# Side-chain swaps in a nanobody against a HigA antidote protein

The target was a HigA family addiction module antidote protein from Pseudomonadota: MVTTAWHQLSATQGTPPGVPPRAPWHPGHFLNRNYLAPMGLSQTNAARLLGVSRRRLHELVRGQRSMTPDTAIRCALVFRSDATFWLALQAAWDNFQAWKLLRSRPGHAPGIR

The starting nanobody, numbered sequentially along its chain, was: DVQLVESGGGLVQPGGSLRLSCAASGRTDRIISMGWFRQAPGKEREFIGAIFWTNGFTYYAVSEKGRFTISRDNSKNTLYLQMNSLRPEDTAVYYCAAHVAGGRAFSGSIYTYWGQGTLVTVSS

Modelled complex:
């Protein structure tokens, strides 16, 4: 049974700090659009370059798999980017999804991960 | 602040070979990868292949049939394109390009620096 206080709080509050106001790009979509596609890297070659399975990369690029610290470090080494940048993209995505669920399901906590 | 200069173009007969060079200078410490492109008259620029500068990983456009080989010489900051079994349809201006760290996100192209191009003509 969900308390009335939670409904009132969530209904009257704006988007919390750290939650994007609009749907952000999933970090896998960002990787594909800003790195793989412009560089002419196929998913097969990108997987070999990053040292991950083709399936893992494919699922990441489709937004079906999280950008993990392991994958973020691999991207940072290969593309000379900041690993925390990749994790920040994932956190923004996760916060947006969690906020969306909290606003649509009173009293239920979304799965965060 | 990266300068790229291609060389090695010229006239060659069908079936011949040619080696193109691309010398990089300036802030070459920022280079992530370098690639080769070509543009035939009246056609769009076509990706040939690229090499990651720090680890030597090379890859080619899916349309490439194995006649071209990309390599580098780190001591000279020079990229090479070895072209074998040349055909008249390989006639084009060949460009090298560099992707550098800290590039801005705009218009979708990550290759910030381009050479002037070198002409390859394959004809009898």
């Amino acid at each position: 049974m969900v308390t009335t206080a939670w409904h009132q709080l969530s209904a009257t509050q704006g988007t919390p700090p750290g939650v994007p106001p609009r749907a952000p790009w999933h970090p896998g979509h960002f990787l594909n659009r800003n790195y793989l596609a412009p560089m002419g890297l196929s998913q097969t070659n990108a997987a070999r370059l990053l040292g991950v399975s083709r399936r893992r990369l494919h699922e990441l690029v489709r937004g079906q798999r999280s950008m993990t610290p392991d994958t973020a470090i691999r991207c940072a080494l290969v593309f000379r980017s900041d690993a925390t940048f990749w994790l920040a993209l994932q956190a923004a995505w996760d916060n947006f999804q969690a906020w969306k669920l909290l606003r649509s399901r009173p009293g239920h906590a979304p799965g965060i991960r | 602040d990266v300068q790229l200069v291609e060389s090695g173009g010229g006239l060659v007969q069908p079936g011949g070979s040619l080696r193109l060079s691309c010398a990089a200078s300036g802030r070459t410490d920022r280079i992530i990868s370098m690639g080769w492109f070509r543009q035939a008259p009246g056609k769009e620029r076509e990706f040939i292949g690229a090499i990651f500068w720090t680890n030597g990983f090379t890859y080619y456009a899916v349309s490439e049939k194995g006649r071209f080989t990309i390599s580098r010489d780190n001591s000279k900051n020079t990229l090479y394109l070895q072209m074998n079994s040349l055909r008249p349809e390989d006639t084009a201006v060949y460009y090298c390009a560099a992707h550098v760290a800290g590039g801005r996100a705009f218009s979708g192209s990550i290759y910030t620096y381009w050479g002037q191009g070198t002409l390859v003509t394959v004809s009898s």

All structures and binding effects described here were predicted by computation, and none was measured in the laboratory.

## CDR2 and the later part of CDR3

Under Thr54Ile, the first swap, predicted binding was better. In the binder's CDR2, threonine had only grazed target Arg80, whereas isoleucine lightly touched target Leu77. A nonpolar side chain may have suited that leucine, although so faint a contact explained little. This variant became the working design.

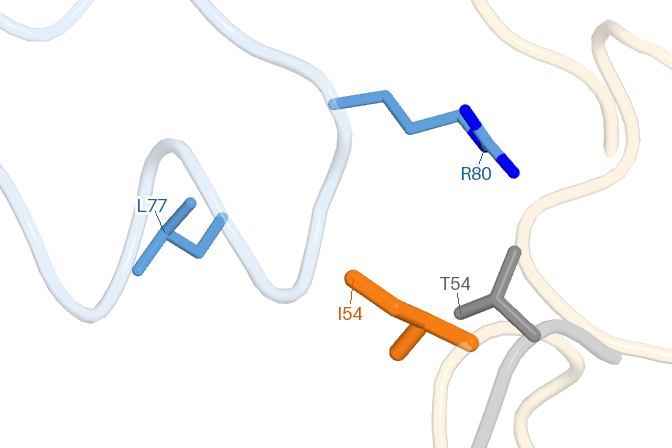
Thr54Ile near target Leu77 and Arg80, with the old side chain in gray, the new one in orange and target residues in blue. Dashes in these pictures mark polar contacts in a single prediction; the text follows the consensus of the predictions, so the two can differ.

With Ile110Phe in CDR3, predicted binding went down. The ring lay against target Pro38 and Met39, as isoleucine had, but binder Ile31 lost its backbone hydrogen bond to target Arg80 and binder His99 parted from target Met39. The added bulk seemed to unsettle other parts of the interface, and the swap was set aside.

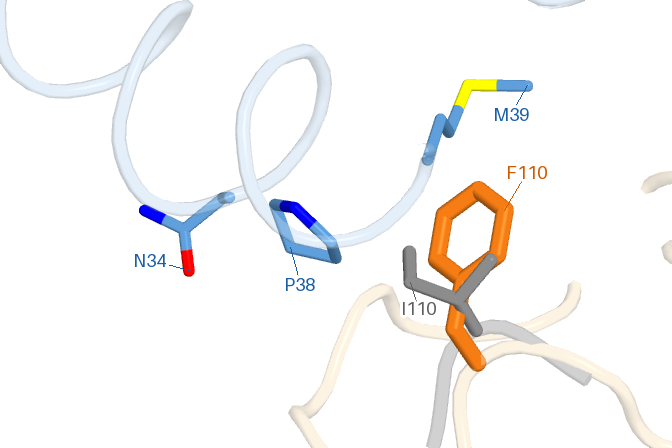
Ile110Phe with target Asn34, Pro38 and Met39.

The Tyr111Lys variant showed improved binding in the prediction. Neither residue held a steady contact with the target, but the binder shifted its pose. Binder Ile32 now met target Met39, framework Phe47 reached target Gly40, and binder Ile110 exchanged target Pro38 for Tyr35, while binder Ala101 left target Arg80. The benefit was presumably indirect, arising from this new seating. Lys111 joined the working design.

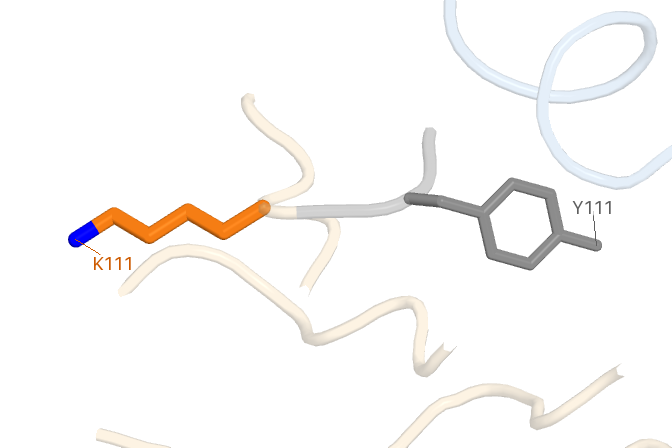
Tyr111Lys, with the old binder laid onto the new pose.

Tyr59Val in CDR2 was predicted to weaken binding severely. Tyrosine had hydrogen-bonded to the backbone of target Met39 while resting on Leu41. Valine touched target Leu41 and Asn45 but had no hydroxyl with which to make that bond. Binder Phe52 also lost target Phe79, although binder Ala101 regained target Arg80. Tyrosine's reach and polar tip probably both mattered, and it was retained.

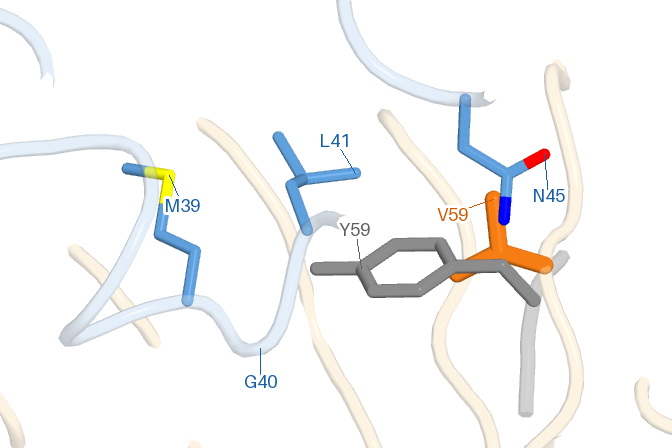
Tyr59Val with target Met39, Gly40, Leu41 and Asn45.

Under Ile110Phe, applied to the working design carrying Ile54 and Lys111, predicted binding was better. Both side chains lay against target Tyr35 and Met39, and binder Ser109 gained a backbone hydrogen bond to that tyrosine. The same swap had been unfavorable when this position faced target Pro38, so the shifted pose plausibly gave the ring more suitable room and an aromatic partner. Phe110 was carried forward.

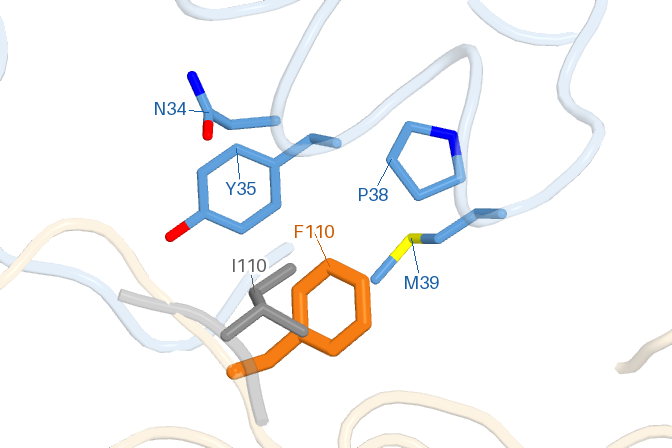
Ile110Phe with target Asn34, Tyr35, Pro38 and Met39.

## CDR3 beside target Tyr35

With Gly108Asn, predicted binding stayed put. Asparagine preserved glycine's backbone hydrogen bond to target Tyr35 and added contact with target Phe85. A polar amide may have gained little from lying against a nonpolar ring, and the working design kept glycine.

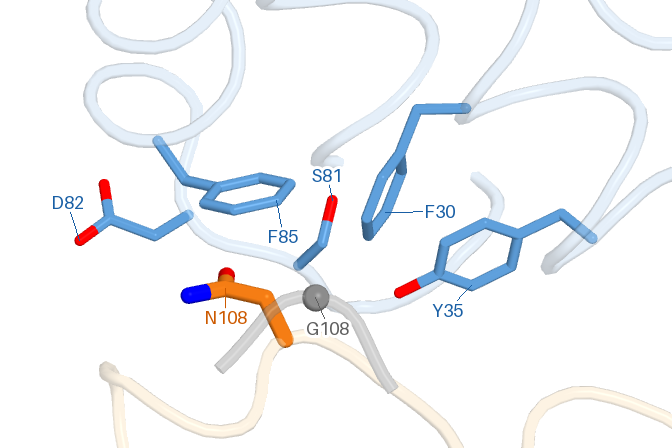
Gly108Asn with target Phe30, Tyr35, Ser81, Asp82 and Phe85.

The Phe110Tyr variant showed essentially unchanged predicted binding. Its ring still rested on target Tyr35 and Met39, and the new hydroxyl bonded to the backbone of target Asn34, but binder Ser109 lost its bond to target Tyr35. Gain and loss may have cancelled, and phenylalanine stayed.

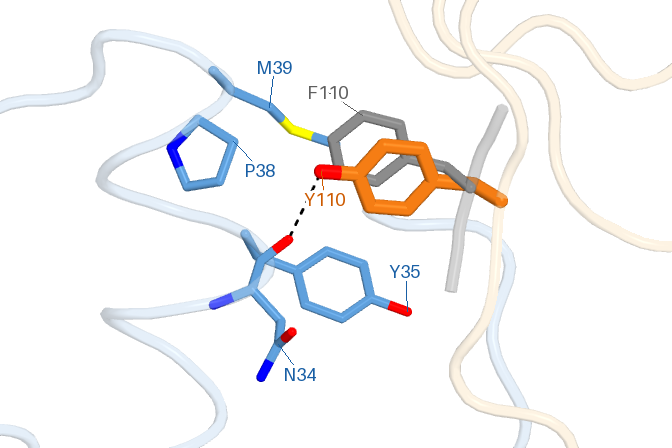
Phe110Tyr with target Asn34, Tyr35, Pro38 and Met39.

## The nonpolar patch and its surroundings

Phe52Trp in CDR2 was expected to weaken binding greatly. Phenylalanine had sat among the nonpolar side chains of target Met39, Leu41, Leu49 and Phe79. Tryptophan kept these neighbors and also reached target Val78, hydrogen-bonding to its backbone. The contacts alone therefore did not explain the loss, though the larger ring may have crowded a closely fitting site. The swap was discarded.

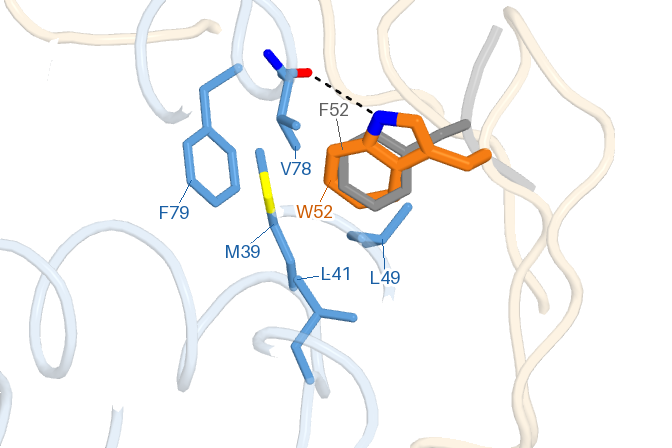
Phe52Trp with target Met39, Leu41, Leu49, Val78 and Phe79.

Under Ala105Gly in CDR3, modelled binding was practically unaffected. Alanine had leaned on target Asp82, whereas glycine made no lasting contact. A methyl group beside a charged side chain probably contributed little, but with nothing gained, alanine remained.

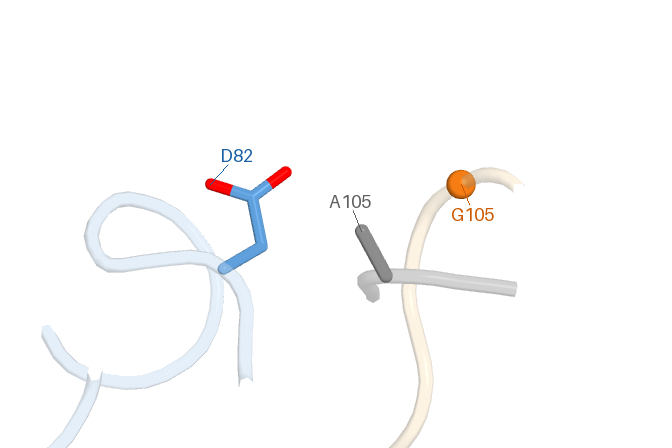
Ala105Gly with target Asp82.

With Asp29Trp in CDR1, computed binding held about level. Aspartate and tryptophan each only brushed target Arg80. Although arginine can pair with an acid or stack on an aromatic ring, neither interaction appeared to be established here, and the swap was not kept.

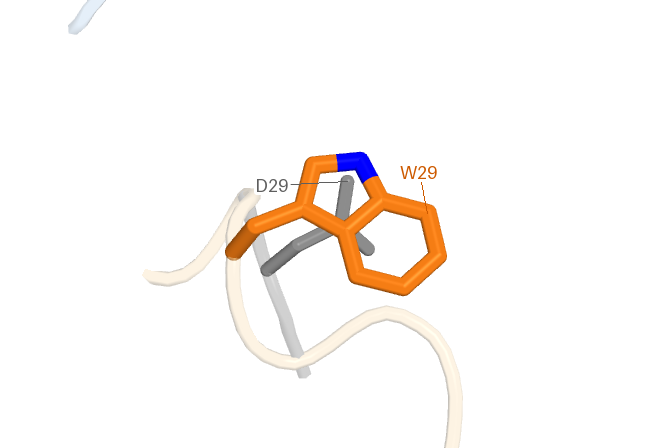
Asp29Trp, with no target residue close enough to be drawn.

The Ser107Arg variant showed much the same predicted binding as the working design. This CDR3 serine had skimmed target Phe85, and arginine skimmed both Phe85 and Phe30. The longer, charged side chain apparently engaged neither ring firmly, so serine was left in place.

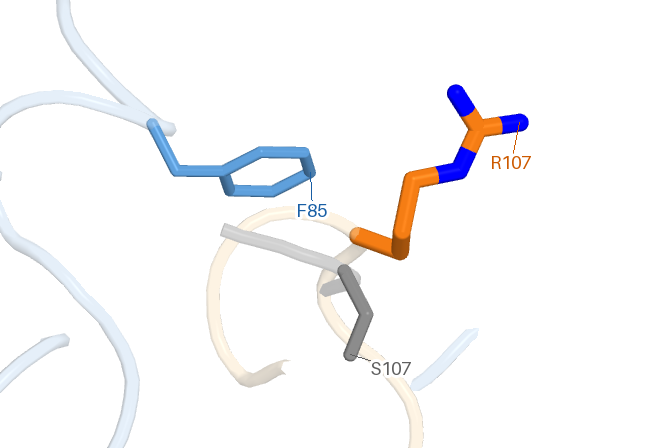
Ser107Arg with target Phe85.

Phe52Tyr was predicted to weaken binding sharply. Tyrosine stayed against target Met39, Leu41 and Leu49 but traded Phe79 for Val78. Burying a hydroxyl among nonpolar groups is generally costly. Taken with the tryptophan result, this suggested a site intolerant of extra size, extra polarity or both. The working design retained Phe52.

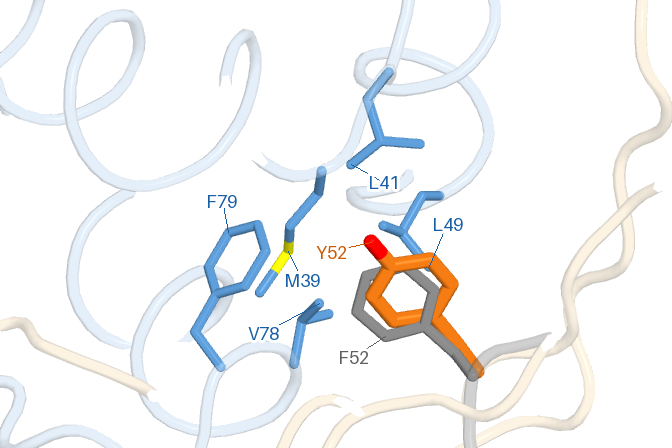
Phe52Tyr with target Met39, Leu41, Leu49, Val78 and Phe79.

## CDR3 near target Phe85

Under Gly108Pro, predicted binding was about the same. Proline settled against target Ser81 and Phe85, while the backbone hydrogen bonds from binder positions 108 and 109 to target Tyr35 disappeared. Either the new packing compensated or those bonds were worth little. Proline was not adopted.

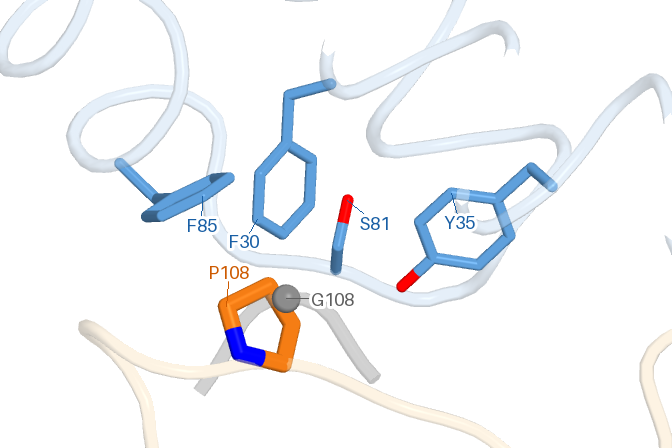
Gly108Pro with target Phe30, Tyr35, Ser81 and Phe85.

With Phe106Pro, modelled binding stayed roughly where it was. Phenylalanine had made only glancing contact with target Asp82 and Phe85. Proline made none that persisted, although binder Ser107 came to rest on target Phe85. The large ring thus seemed dispensable for binding, but the swap offered no advantage and was dropped.

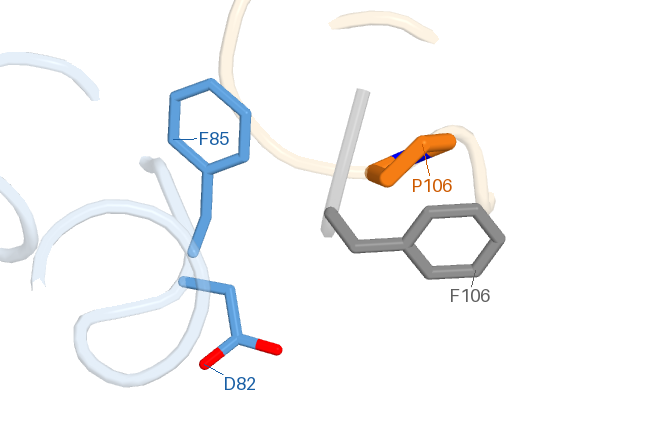
Phe106Pro with target Asp82 and Phe85.

The Gly108Leu variant showed no clear change in predicted binding. The backbone hydrogen bond to target Tyr35 gave way to faint contacts with target Phe30, Tyr35 and Phe85. Since no firm packing replaced it, the bond was probably not essential. Glycine was again retained.

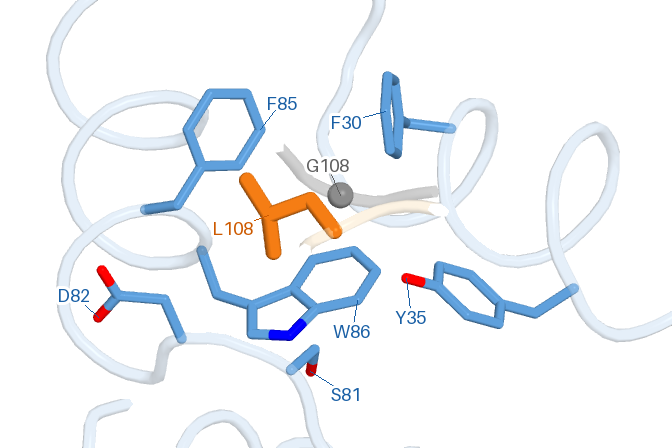
Gly108Leu with target Phe30, Tyr35, Ser81, Asp82, Phe85 and Trp86.

## Around target Leu77 to Arg80, and at Tyr35

Asp29Glu was expected to leave binding about as it was. Glutamate carried the same charge on a longer arm, yet like aspartate it scarcely reached target Arg80. As with tryptophan, the position seemed too peripheral to matter much, and aspartate stayed.

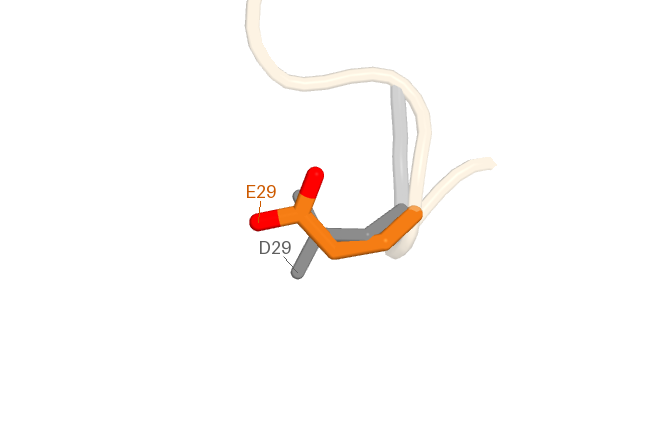
Asp29Glu, with no target residue near enough to be shown.

Under Ile54Val, computed binding was largely unaffected. In the working design, isoleucine by now rested against target Leu77, whereas the shorter valine only grazed Leu77 and Val78. Given the earlier gain over threonine, nonpolar character may have counted for more than length, though that comparison preceded the shift in pose. Isoleucine was kept.

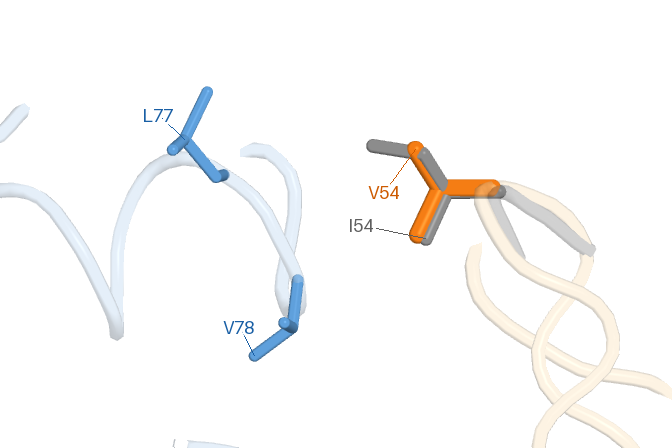
Ile54Val with target Leu77 and Val78.

With Ile32Leu in CDR1, predicted binding went down. Both isomers contacted target Met39, Phe79 and Arg80, but binder Gly108 lost its backbone hydrogen bond to target Tyr35. Other variants had shed that bond without penalty, so it was an unconvincing explanation. Isoleucine's branching close to the backbone may simply have fitted better, and the swap was rejected.

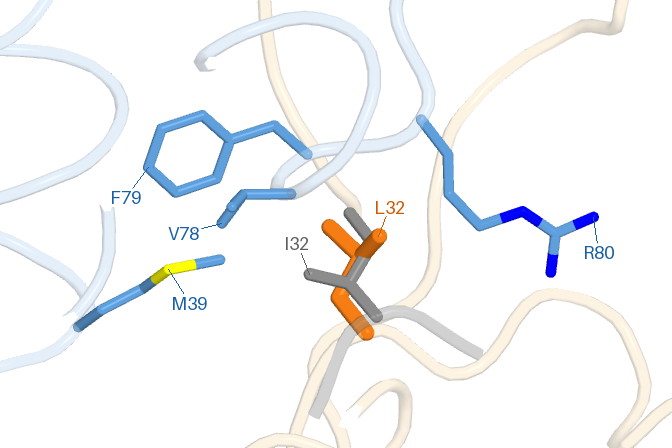
Ile32Leu with target Met39, Val78, Phe79 and Arg80.

The Gly108Arg variant showed roughly unchanged binding in the prediction. Arginine lost glycine's backbone hydrogen bond to target Tyr35 and touched that residue only lightly. The position thus appeared to tolerate charge as well as bulk or rigidity, and the working design was left unaltered.

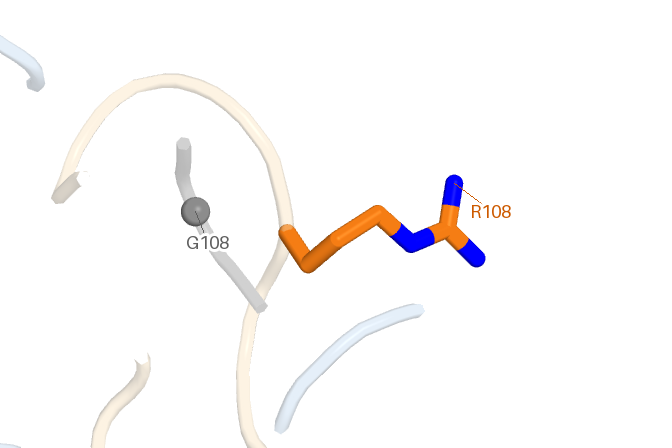
Gly108Arg, with the old binder laid onto the new pose.

## The interface as a whole

The best design combined Thr54Ile, Tyr111Lys and Ile110Phe, and was predicted to bind far better than the starting nanobody, with a confidently modelled interface.

Its sequence was: DVQLVESGGGLVQPGGSLRLSCAASGRTDRIISMGWFRQAPGKEREFIGAIFWINGFTYYAVSEKGRFTISRDNSKNTLYLQMNSLRPEDTAVYYCAAHVAGGRAFSGSFKTYWGQGTLVTVSS

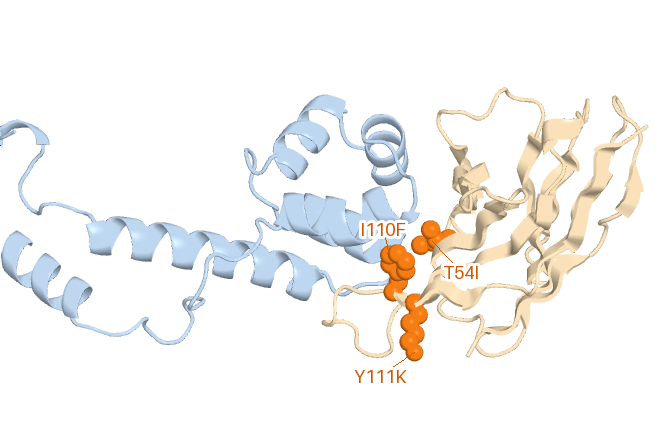
The final complex, with the target in pale blue, the binder in pale orange and side chains that differ from the start as orange spheres.

The predictions favored a closely fitted, largely nonpolar surface around target Met39. The most sensitive binder positions tested were 52 and 59. Position 52 called for a plain phenyl ring against target Met39, Leu41, Leu49 and Phe79, and position 59 for a tyrosine able to hydrogen-bond to the backbone of target Met39. Isoleucine was preferred at binder position 32, and a branched nonpolar residue at 54, beside target Leu77. Binder Ile31, Phe47, Phe57, His99 and Ala101 also contacted the target, but their own preferences were not tested.

In CDR3, the predictions favored phenylalanine or tyrosine at position 110, against target Tyr35 and Met39, together with Lys111. Phenylalanine helped only once that lysine was present and the pose had shifted. Swaps at binder positions 29 and 105 to 108 made little predicted difference, even when they added contacts. The changes to avoid were a larger or more polar ring at 52, shortening Tyr59 to valine, leucine at 32, and phenylalanine at 110 without Lys111.